Learning a protein interface one round at a time: a minibinder against a DUF2815 family protein

The target is a DUF2815 family protein from Bifidobacteriaceae, and the binder is a 64-residue minibinder.

Target sequence: MADYVMNEPGILDFANGLFQARDDKYSCYILIDKNTPEGQAEAKRIVQAINEAIVEGTTNGGKNQDGTPRPTPLAGVDPNDKEQVKRLSLPLKDGDTDRFTRGEHNGELRKDVYKEFAGHWFMKLTAGNHRMCDEGLIRDKANRPVAQRDVYSGNKVRAKIWFAPWSREGNKGIQARLNALLIVEPGEALYERRDADPFSGFGLPDASAADDADPFSSMGI

Starting binder sequence: DADYYSYSSYRRSGESREILLRGAIILIERILSPATGMSEAEIVKIAEEQLEEMDKLNEALEKQ

Predicted starting complex, target first:
């Protein structure tokens, strides 16, 4: 049940998935740099959190509404058997070797389709049916809710994640459930944003140079 | 919560620690080693370091 809190920032990707549901579910991705000490330390912490979630999932299924115990999602899995663990679906993957297994890019390397995955580990973070921004679950370092337009692919973020064991239709694994997202600092956008500044082209001065803060953007109080 | 405390208590036993160590070795090899080219000795060292950090945290909490 304990949530994992990232210690080092990652890069938010596919941020639009937090605002446009796909099969009634919201999601995003996070990228963790393989080539920095910070990214390597974060990946090691994540692996340990996943390890603990696997072990927990062999003994803990929770309870039904009537108080009876539920079957545990990973019952029968030996977390120390390499072949059994190999068959688990795990949320942390290698952006340099991962291949799509379905859809229009089936069989292609992920980094050949989305170049930002090269040199990174990554995770898909699921948000279920929650529009997290509307629920105040995406905040900045001042603990203020962030406006939707400021949540974009390229932000530097720290996620609060539940590594949830699951079992469905013969498949078993660990899912990374996104419970909260902290925007640590703005980052360079990974994709061109058509309306990042809807007032560009009017010949106005740069709003940051004018120190012209929109008072409505501070309504997180 | 009670479920979390149950898991934490299990994790402190010598049996639990060895299960977590062996599991960490498998996962580091599967997930991290291909990207960084780690040797078996490096994998074991990382796994032990992670469990040592957990031990330090637990010891610090116990002294509060």
């Amino acid at each position: 049940m304990a949530d994992y809190v990232m210690n080092e920032p990652g890069i938010l990707d596919f941020a639009n998935g937090l605002f446009q549901a796909r099969d009634d579910k919201y999601s995003c991705y996070i990228l963790i740099d393989k080539n920095t000490p910070e990214g390597q330390a974060e990946a090691k912490r994540i692996v340990q959190a996943i390890n603990e979630a696997i072990v927990e999932g062999t003994t803990n299924g929770g309870k039904n509404q009537d108080g009876t115990p539920r079957p545990t999602p990973l019952a029968g899995v030996d977390p120390n058997d390499k072949e059994q663990v190999k068959r688990l679906s795990l949320p942390l993957k290698d952006g340099d070797t991962d291949r799509f297994t379905r859809g229009e890019h089936n069989g292609e390397l992920r980094k050949d389709v989305y170049k930002e995955f090269a040199g990174h580990w990554f995770m898909k973070l699921t948000a279920g049916n929650h529009r997290m921004c509307d629920e105040g679950l995406i905040r900045d370092k001042a603990n203020r809710p962030v406006a939707q337009r400021d949540v974009y692919s390229g932000n530097k973020v720290r996620a609060k994640i539940w590594f949830a064991p699951w079992s469905r239709e013969g498949n078993k694994g660990i899912q990374a459930r996104l419970n909260a997202l902290l925007i640590v600092e703005p980052g360079e956008a990974l994709y061109e944003r058509r309306d990042a500044d809807p007032f560009s082209g009017f010949g106005l001065p740069d709003a940051s140079a004018a120190d012209d803060a929109d008072p409505f953007s501070s309504m997180g109080i | 919560d009670a479920d979390y405390y149950s898991y934490s208590s299990y994790r402190r036993s010598g049996e639990s620690r060895e299960i977590l160590l062996r599991g960490a070795i498998i996962l580091i090899e599967r997930i991290l080693s291909p990207a960084t080219g780690m040797s078996e000795a490096e994998i074991v060292k990382i796994a032990e370091e992670q469990l040592e950090e957990m031990d330090k945290l637990n010891e610090a909490l116990e002294k509060q």

Every structure described here was predicted by computer, and every change in binding is a model's estimate from those predicted interfaces, not a laboratory measurement.

The first round paired two mutations, L32V in the binder's second helix and I46T in its third. Mutant L32V, I46T; the predicted target binding was enhanced, and this became the best design so far. L32 had packed against the target's A43, K44, V47 and W121. V32 kept all of these except V47, which the neighboring binder residue L27 now reached. At position 46, isoleucine and threonine both rested on the target's K44. Elsewhere, T36 gained contact with Q40 and M38 with K44, while R30 lost a side-chain hydrogen bond to the backbone of K86. One plausible reading is that the smaller valine let nearby residues settle closer, but the pair was tested together, so neither mutation can claim the gain.

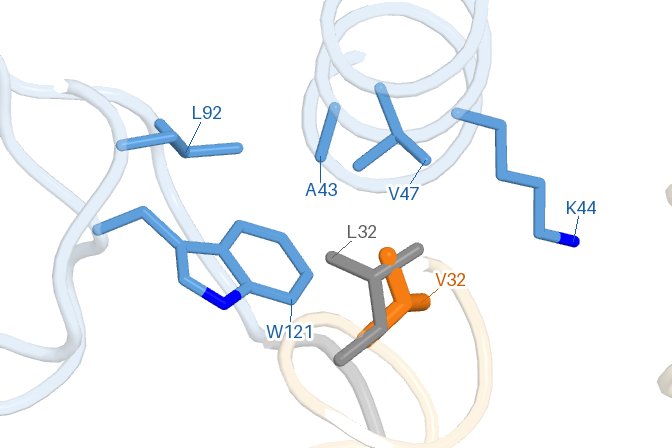
Close-up of L32V, with the old side chain in gray, the new one in orange and the target's A43, K44, V47, L92 and W121 in blue. In every panel, a dashed line is a polar contact in that particular model; some don't hold up in repeat predictions, and the text doesn't count them.

The second round combined D3N, in the binder's N-terminal loop, with I26A, in the middle of helix 2. D3N and I26A, when placed in the best design so far, shifted predicted binding to the target strongly in the unfavorable direction, so they were dropped. Residue 3 had no steady contact with the target before or after. I26, by contrast, had packed on N80, K82 and V85, and A26 kept only K82. Alanine's side chain is a single methyl group, so the likeliest cause is the lost hydrophobic contact at position 26, though the pairing leaves that unproven.

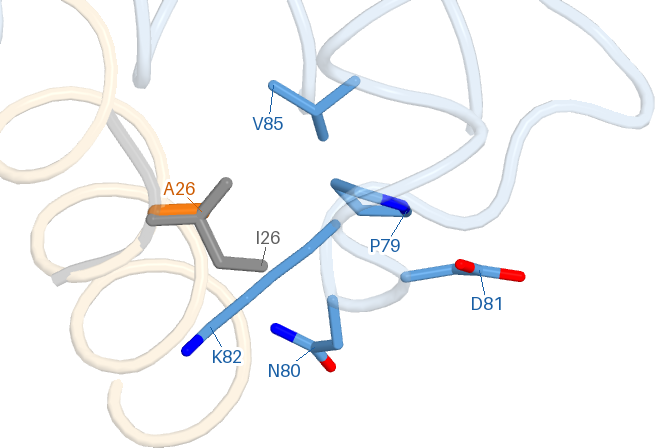
Close-up of I26A, with the target's P79, N80, D81, K82 and V85.

Next came I31L, in helix 2, together with L51H, in helix 3. Here's my read on I31L with L51H: probably a large loss in affinity, going by the prediction, and the best design so far stayed as it was. I31 had packed on the target's V47 and L92, and its backbone had hydrogen-bonded to W121. L31 kept V47 and the backbone bond but touched L90 instead of L92. Residue 51 only grazed Q48 in either form. Leucine and isoleucine are equally greasy but differently shaped, so shape may matter at position 31; the histidine could also have contributed.

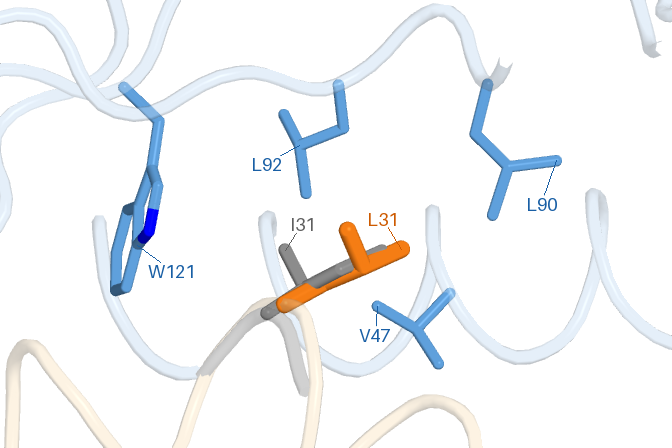
Close-up of I31L, with the target's V47, L90, L92 and W121.

The fourth round changed two neighbors in the short first helix, Y7F and S8A. Mutant Y7F, S8A; the target binding was predicted to be enhanced, and the pair was carried forward. In the best design so far, Y7 had rested on N60 and G62 in a target loop. F7 packed instead on E52, V55 and E56, which are helical residues. S8 had made only a glancing contact with E56, and A8 made no steady one. The binder's N-terminal loop also drew closer: D3 paired with K63 through backbone hydrogen bonding, and Y5 packed on T59 and R70. Phenylalanine lacks tyrosine's polar hydroxyl, which may suit a spot beside V55, but the two mutations were not separated.

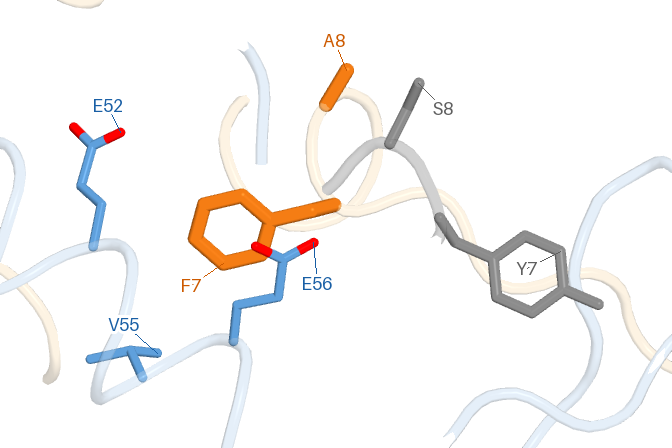
Close-up of Y7F and S8A, with the old binder laid onto the new pose and the target's E52, V55 and E56 shown.

The fifth round tested a single mutation, I19T, near the start of helix 2. I19T, when placed in the best design so far, shifted predicted binding unfavorably, and it was not kept. On paper the position looked the same: both residues packed on V55 and both made a backbone hydrogen bond to N80. The N-terminal loop, however, lost its backbone bonds to K63 and Y5's packing on T59. Threonine is more polar than isoleucine, so its contact with V55 was probably worth less.

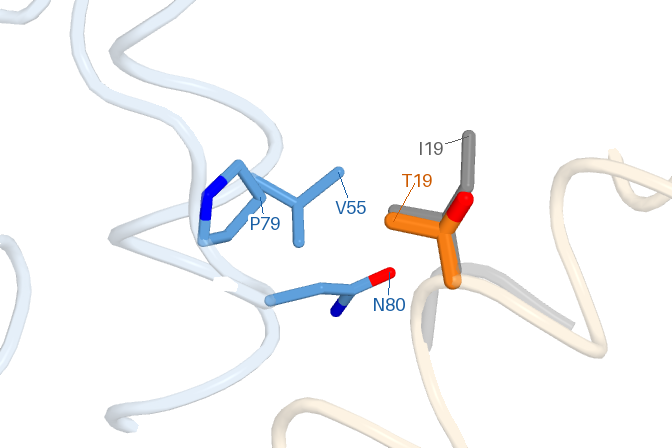
Close-up of I19T, with the target's V55, P79 and N80.

I31L then returned with a different partner, M54L in helix 3. Here's my read on I31L with M54L: probably a loss in affinity, by the model's estimate, so the best design so far held. L31 again gave up L92 for L90 while keeping V47 and the backbone bond to W121. M54 had packed on Q48 and E52, whereas L54 only brushed E52. T36 gained W121 and Q50 gained a hydrogen bond to the backbone of K44, but the loop contacts with K63 and T59 were lost. Two losing pairs now shared I31L, which makes it suspect without convicting it, since it was never tried alone.

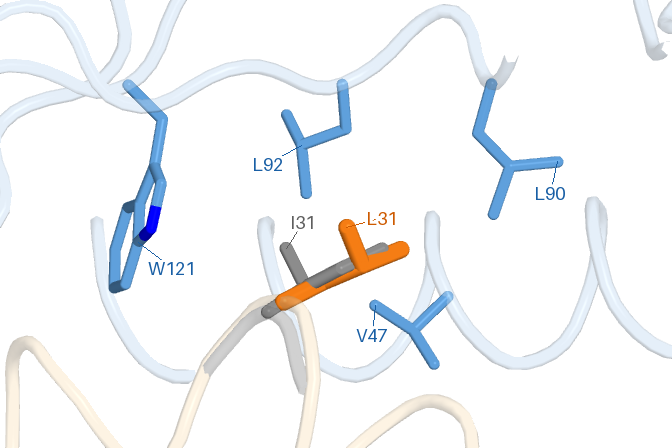
Close-up of I31L, with the target's V47, L90, L92 and W121.

The seventh round joined A2Q, in the N-terminal loop, to R22S, in helix 2. Mutant A2Q, R22S; the target binding was predicted to be greatly diminished, and neither mutation was retained. Residue 2 had no steady contact in either version. R22 had packed on N80, and S22 still did, even adding a hydrogen bond to it. The contacts at the mutated positions therefore don't explain the drop. What did change was the overall pose, which shifted, and the binder's loop lost its backbone bonds to K63 and its packing on T59.

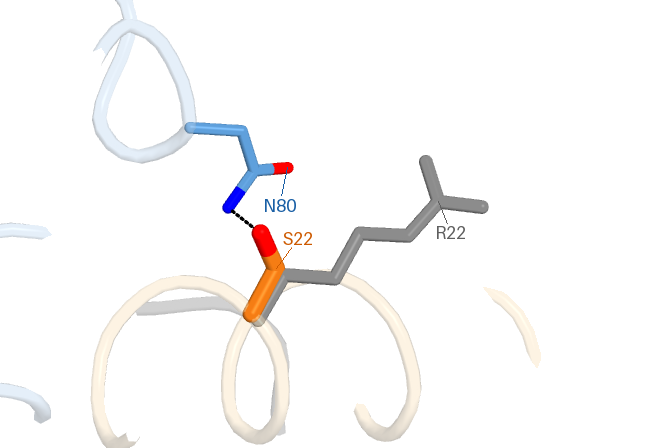
Close-up of R22S, with the target's N80.

Y5M, in the N-terminal loop, and L20E, in helix 2, were tried together next. Y5M and L20E, when placed in the best design so far, shifted predicted binding far in the unfavorable direction, and the design was left unchanged. Y5 had packed on T59 and R70 and bonded to K63 through its backbone; M5 held none of this. L20 had packed on E52 and V55, with its backbone hydrogen-bonded to N51. E20 kept the backbone bond, but its negative charge now sat close to E52, also negative. That repulsion is a likely part of the problem, alongside the lost loop contacts.

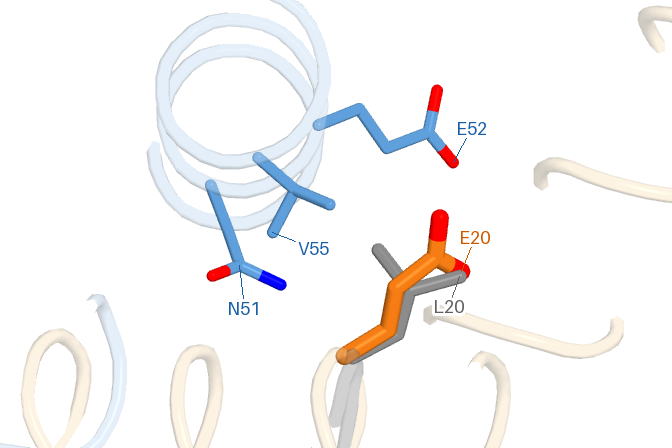
Close-up of L20E, with the target's N51, E52 and V55.

The ninth round put L20S and G23T into helix 2. Here's my read on L20S with G23T: probably a severe loss in affinity, as predicted, and the best design so far stood. The model could not place either new residue reliably, so there are no trustworthy new contacts to compare. Before the change, L20 had its packing on E52 and V55, and G23 sat lightly against N51, P79 and N80. Serine is small and polar, so it could hardly replace leucine's greasy contact, but threonine's added bulk at position 23 may have hurt as well.

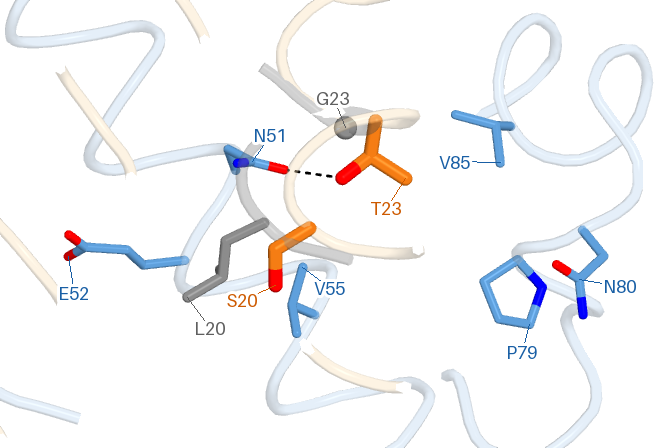
Close-up of L20S and G23T, with the target's N51, E52, V55, P79, N80 and V85.

E18V, at the beginning of helix 2, was tested alone. Mutant E18V; the target binding was predicted to be diminished, and the mutation was set aside. Glutamate and valine both made only a passing contact with N80, so the position itself offers little explanation. The visible differences lay in the N-terminal loop, where D3 lost its backbone bonding to K63 and Y5 no longer packed on T59 or R70. Whether those losses caused the drop is uncertain.

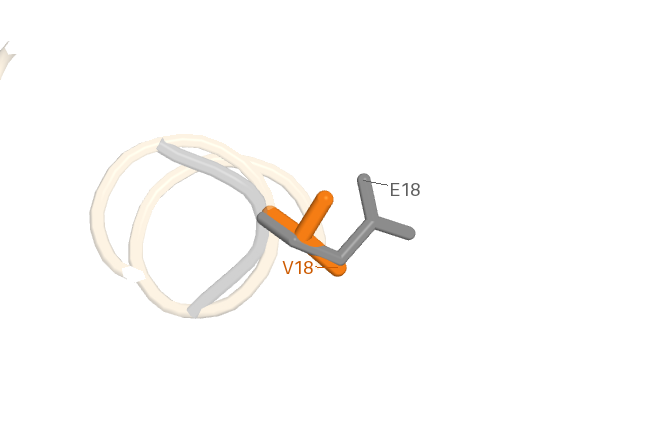
Close-up of E18V, where no target residue lies close enough to be drawn.

Position 20 came up again, this time alone, as L20P. L20P, when placed in the best design so far, shifted predicted binding very unfavorably, and L20 remained. P20 kept the backbone hydrogen bond to N51 but lost the packing on E52 and V55. The pose shifted too, and the loop lost its contacts with K63, T59 and R70, while Y10 gained E56. Proline fits poorly inside a helix, which may explain the wider disturbance.

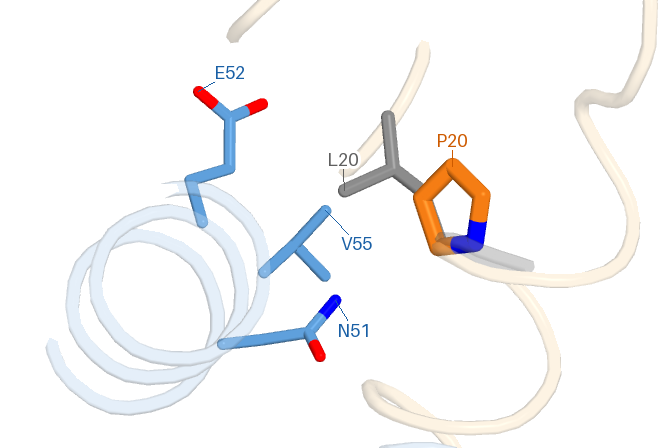
Close-up of L20P, with the target's N51, E52 and V55.

The twelfth round made the conservative swap D3E in the N-terminal loop. Here's my read on D3E: probably no real difference in affinity, according to the model, so the best design so far was kept. D3 had bonded to K63 backbone to backbone; E3 only skimmed G62 and K63, and Y5 lost its packing on T59. The charge was unchanged. Losing these loop contacts evidently need not cost much in the prediction.

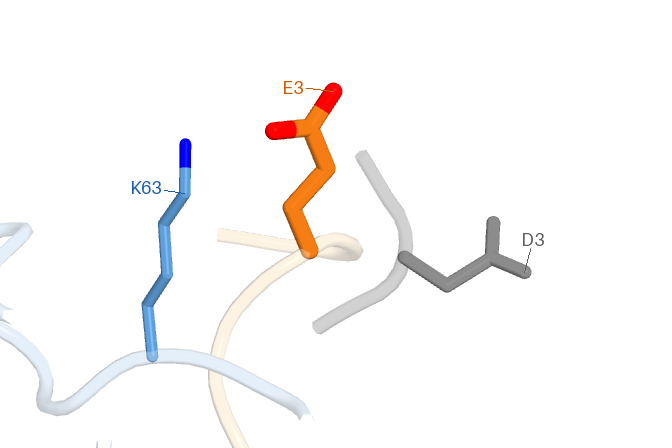
Close-up of D3E, with the target's K63.

E29D, in helix 2, was another swap that preserved charge. Mutant E29D; the target binding was predicted to be preserved, and with no gain to show, it was not adopted. E29 had formed a salt bridge with K82, while D29 made no steady contact, probably because aspartate's side chain is shorter. Y5 also lost its contacts with T59, K63 and R70, though Y10 gained T59. The model seems to place little weight on this particular salt bridge.

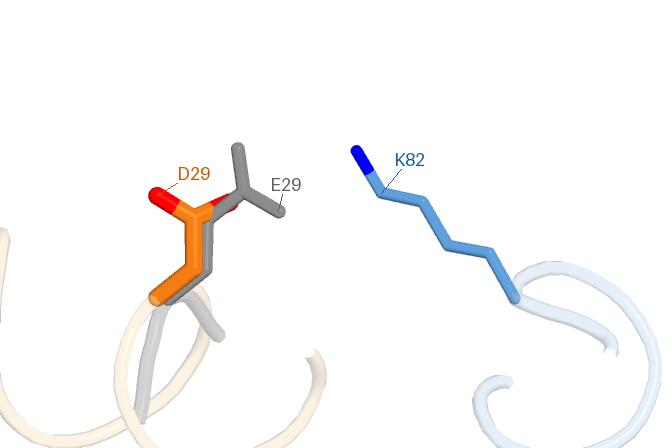
Close-up of E29D, with the target's K82.

N58L, toward the end of helix 3, followed. N58L, when placed in the best design so far, shifted predicted binding favorably, and it was carried forward. Neither asparagine nor leucine touched the target steadily at this position, and the only contact change was that F7 no longer packed on E52. The contacts do not explain the gain.

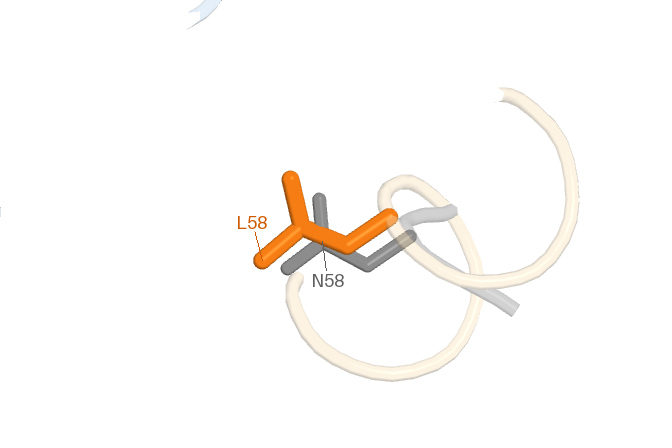
Close-up of N58L, where no target residue lies close enough to be drawn.

The fifteenth round paired L20N, in helix 2, with L57R, in helix 3. Here's my read on L20N with L57R: probably a large loss in affinity, on the model's estimate, and both were discarded. N20 kept the backbone bond to N51 and the packing on V55 but lost E52. R57, where leucine had made no steady contact, gained a salt bridge with E52. Meanwhile F7 lost V55 and E56, and R11 lost its packing on E52. The new salt bridge did not make up for the rest; asparagine's polarity next to V55 is one likely reason.

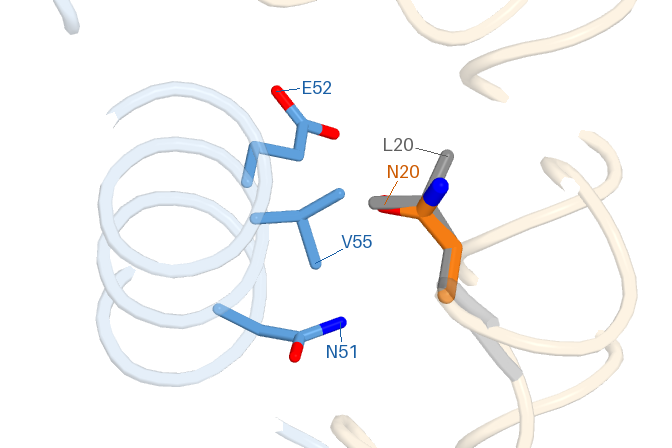
Close-up of L20N, with the target's N51, E52 and V55.

The last round was R22Q, in helix 2. Mutant R22Q; the target binding was predicted to be preserved, so the best design so far did not change. Arginine and glutamine both packed on N80. Both have long, polar side chains, which may be why the swap made little difference, and the positive charge seems dispensable here.

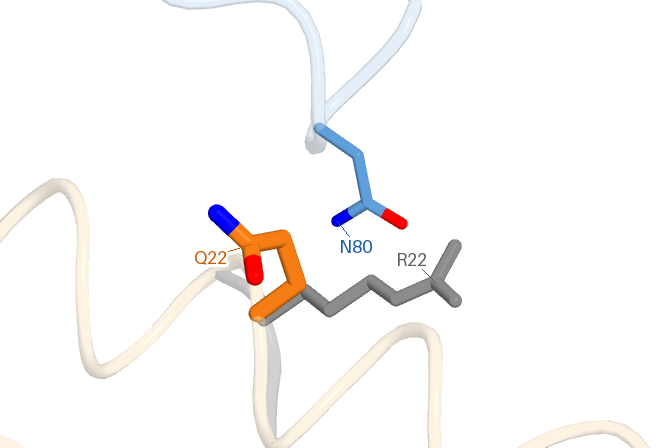
Close-up of R22Q, with the target's N80.

The overall best was therefore the design reached with N58L, which carries L32V, I46T, Y7F, S8A and N58L. It was predicted to bind far better than the starting design, with a confidently modelled interface.

Final binder sequence: DADYYSFASYRRSGESREILLRGAIILIERIVSPATGMSEAEIVKTAEEQLEEMDKLLEALEKQ

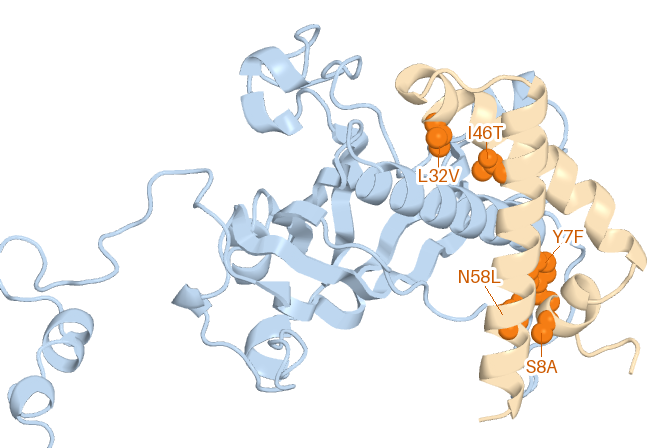
The whole final complex, with the target in pale blue, the binder in pale orange and the side chains that differ from the start as orange spheres.

What the predictions favor for this target is a greasy second helix laid against its helical residues. Position 20 is the clearest case: leucine packs on E52 and V55, and proline alone was very costly, while glutamate, serine and asparagine all lost heavily in company with other mutations. Keep a large hydrophobic residue there, and avoid negative charge near E52. Position 19 favors isoleucine over threonine against V55. Position 26 probably needs bulk to cover N80, K82 and V85, and position 31 probably prefers isoleucine to leucine, beside V47 and L92, though both lessons come from paired mutations. Valine at 32, by A43, K44 and W121, and threonine at 46, by K44, did well together, as did phenylalanine at 7, near V55 and E56, with alanine at 8.

Polar positions at the edge were more forgiving. Glutamine could stand in for arginine at 22, aspartate for glutamate at 29, and glutamate for aspartate at 3, with little predicted change. The N-terminal loop's contacts with T59, K63 and R70 often vanished in losing designs, but also in two that held even, so they are better treated as helpful than as essential. Finally, a new salt bridge is poor compensation for a disturbed hydrophobic core, and a helpful mutation, like N58L, can lie where no contact accounts for it.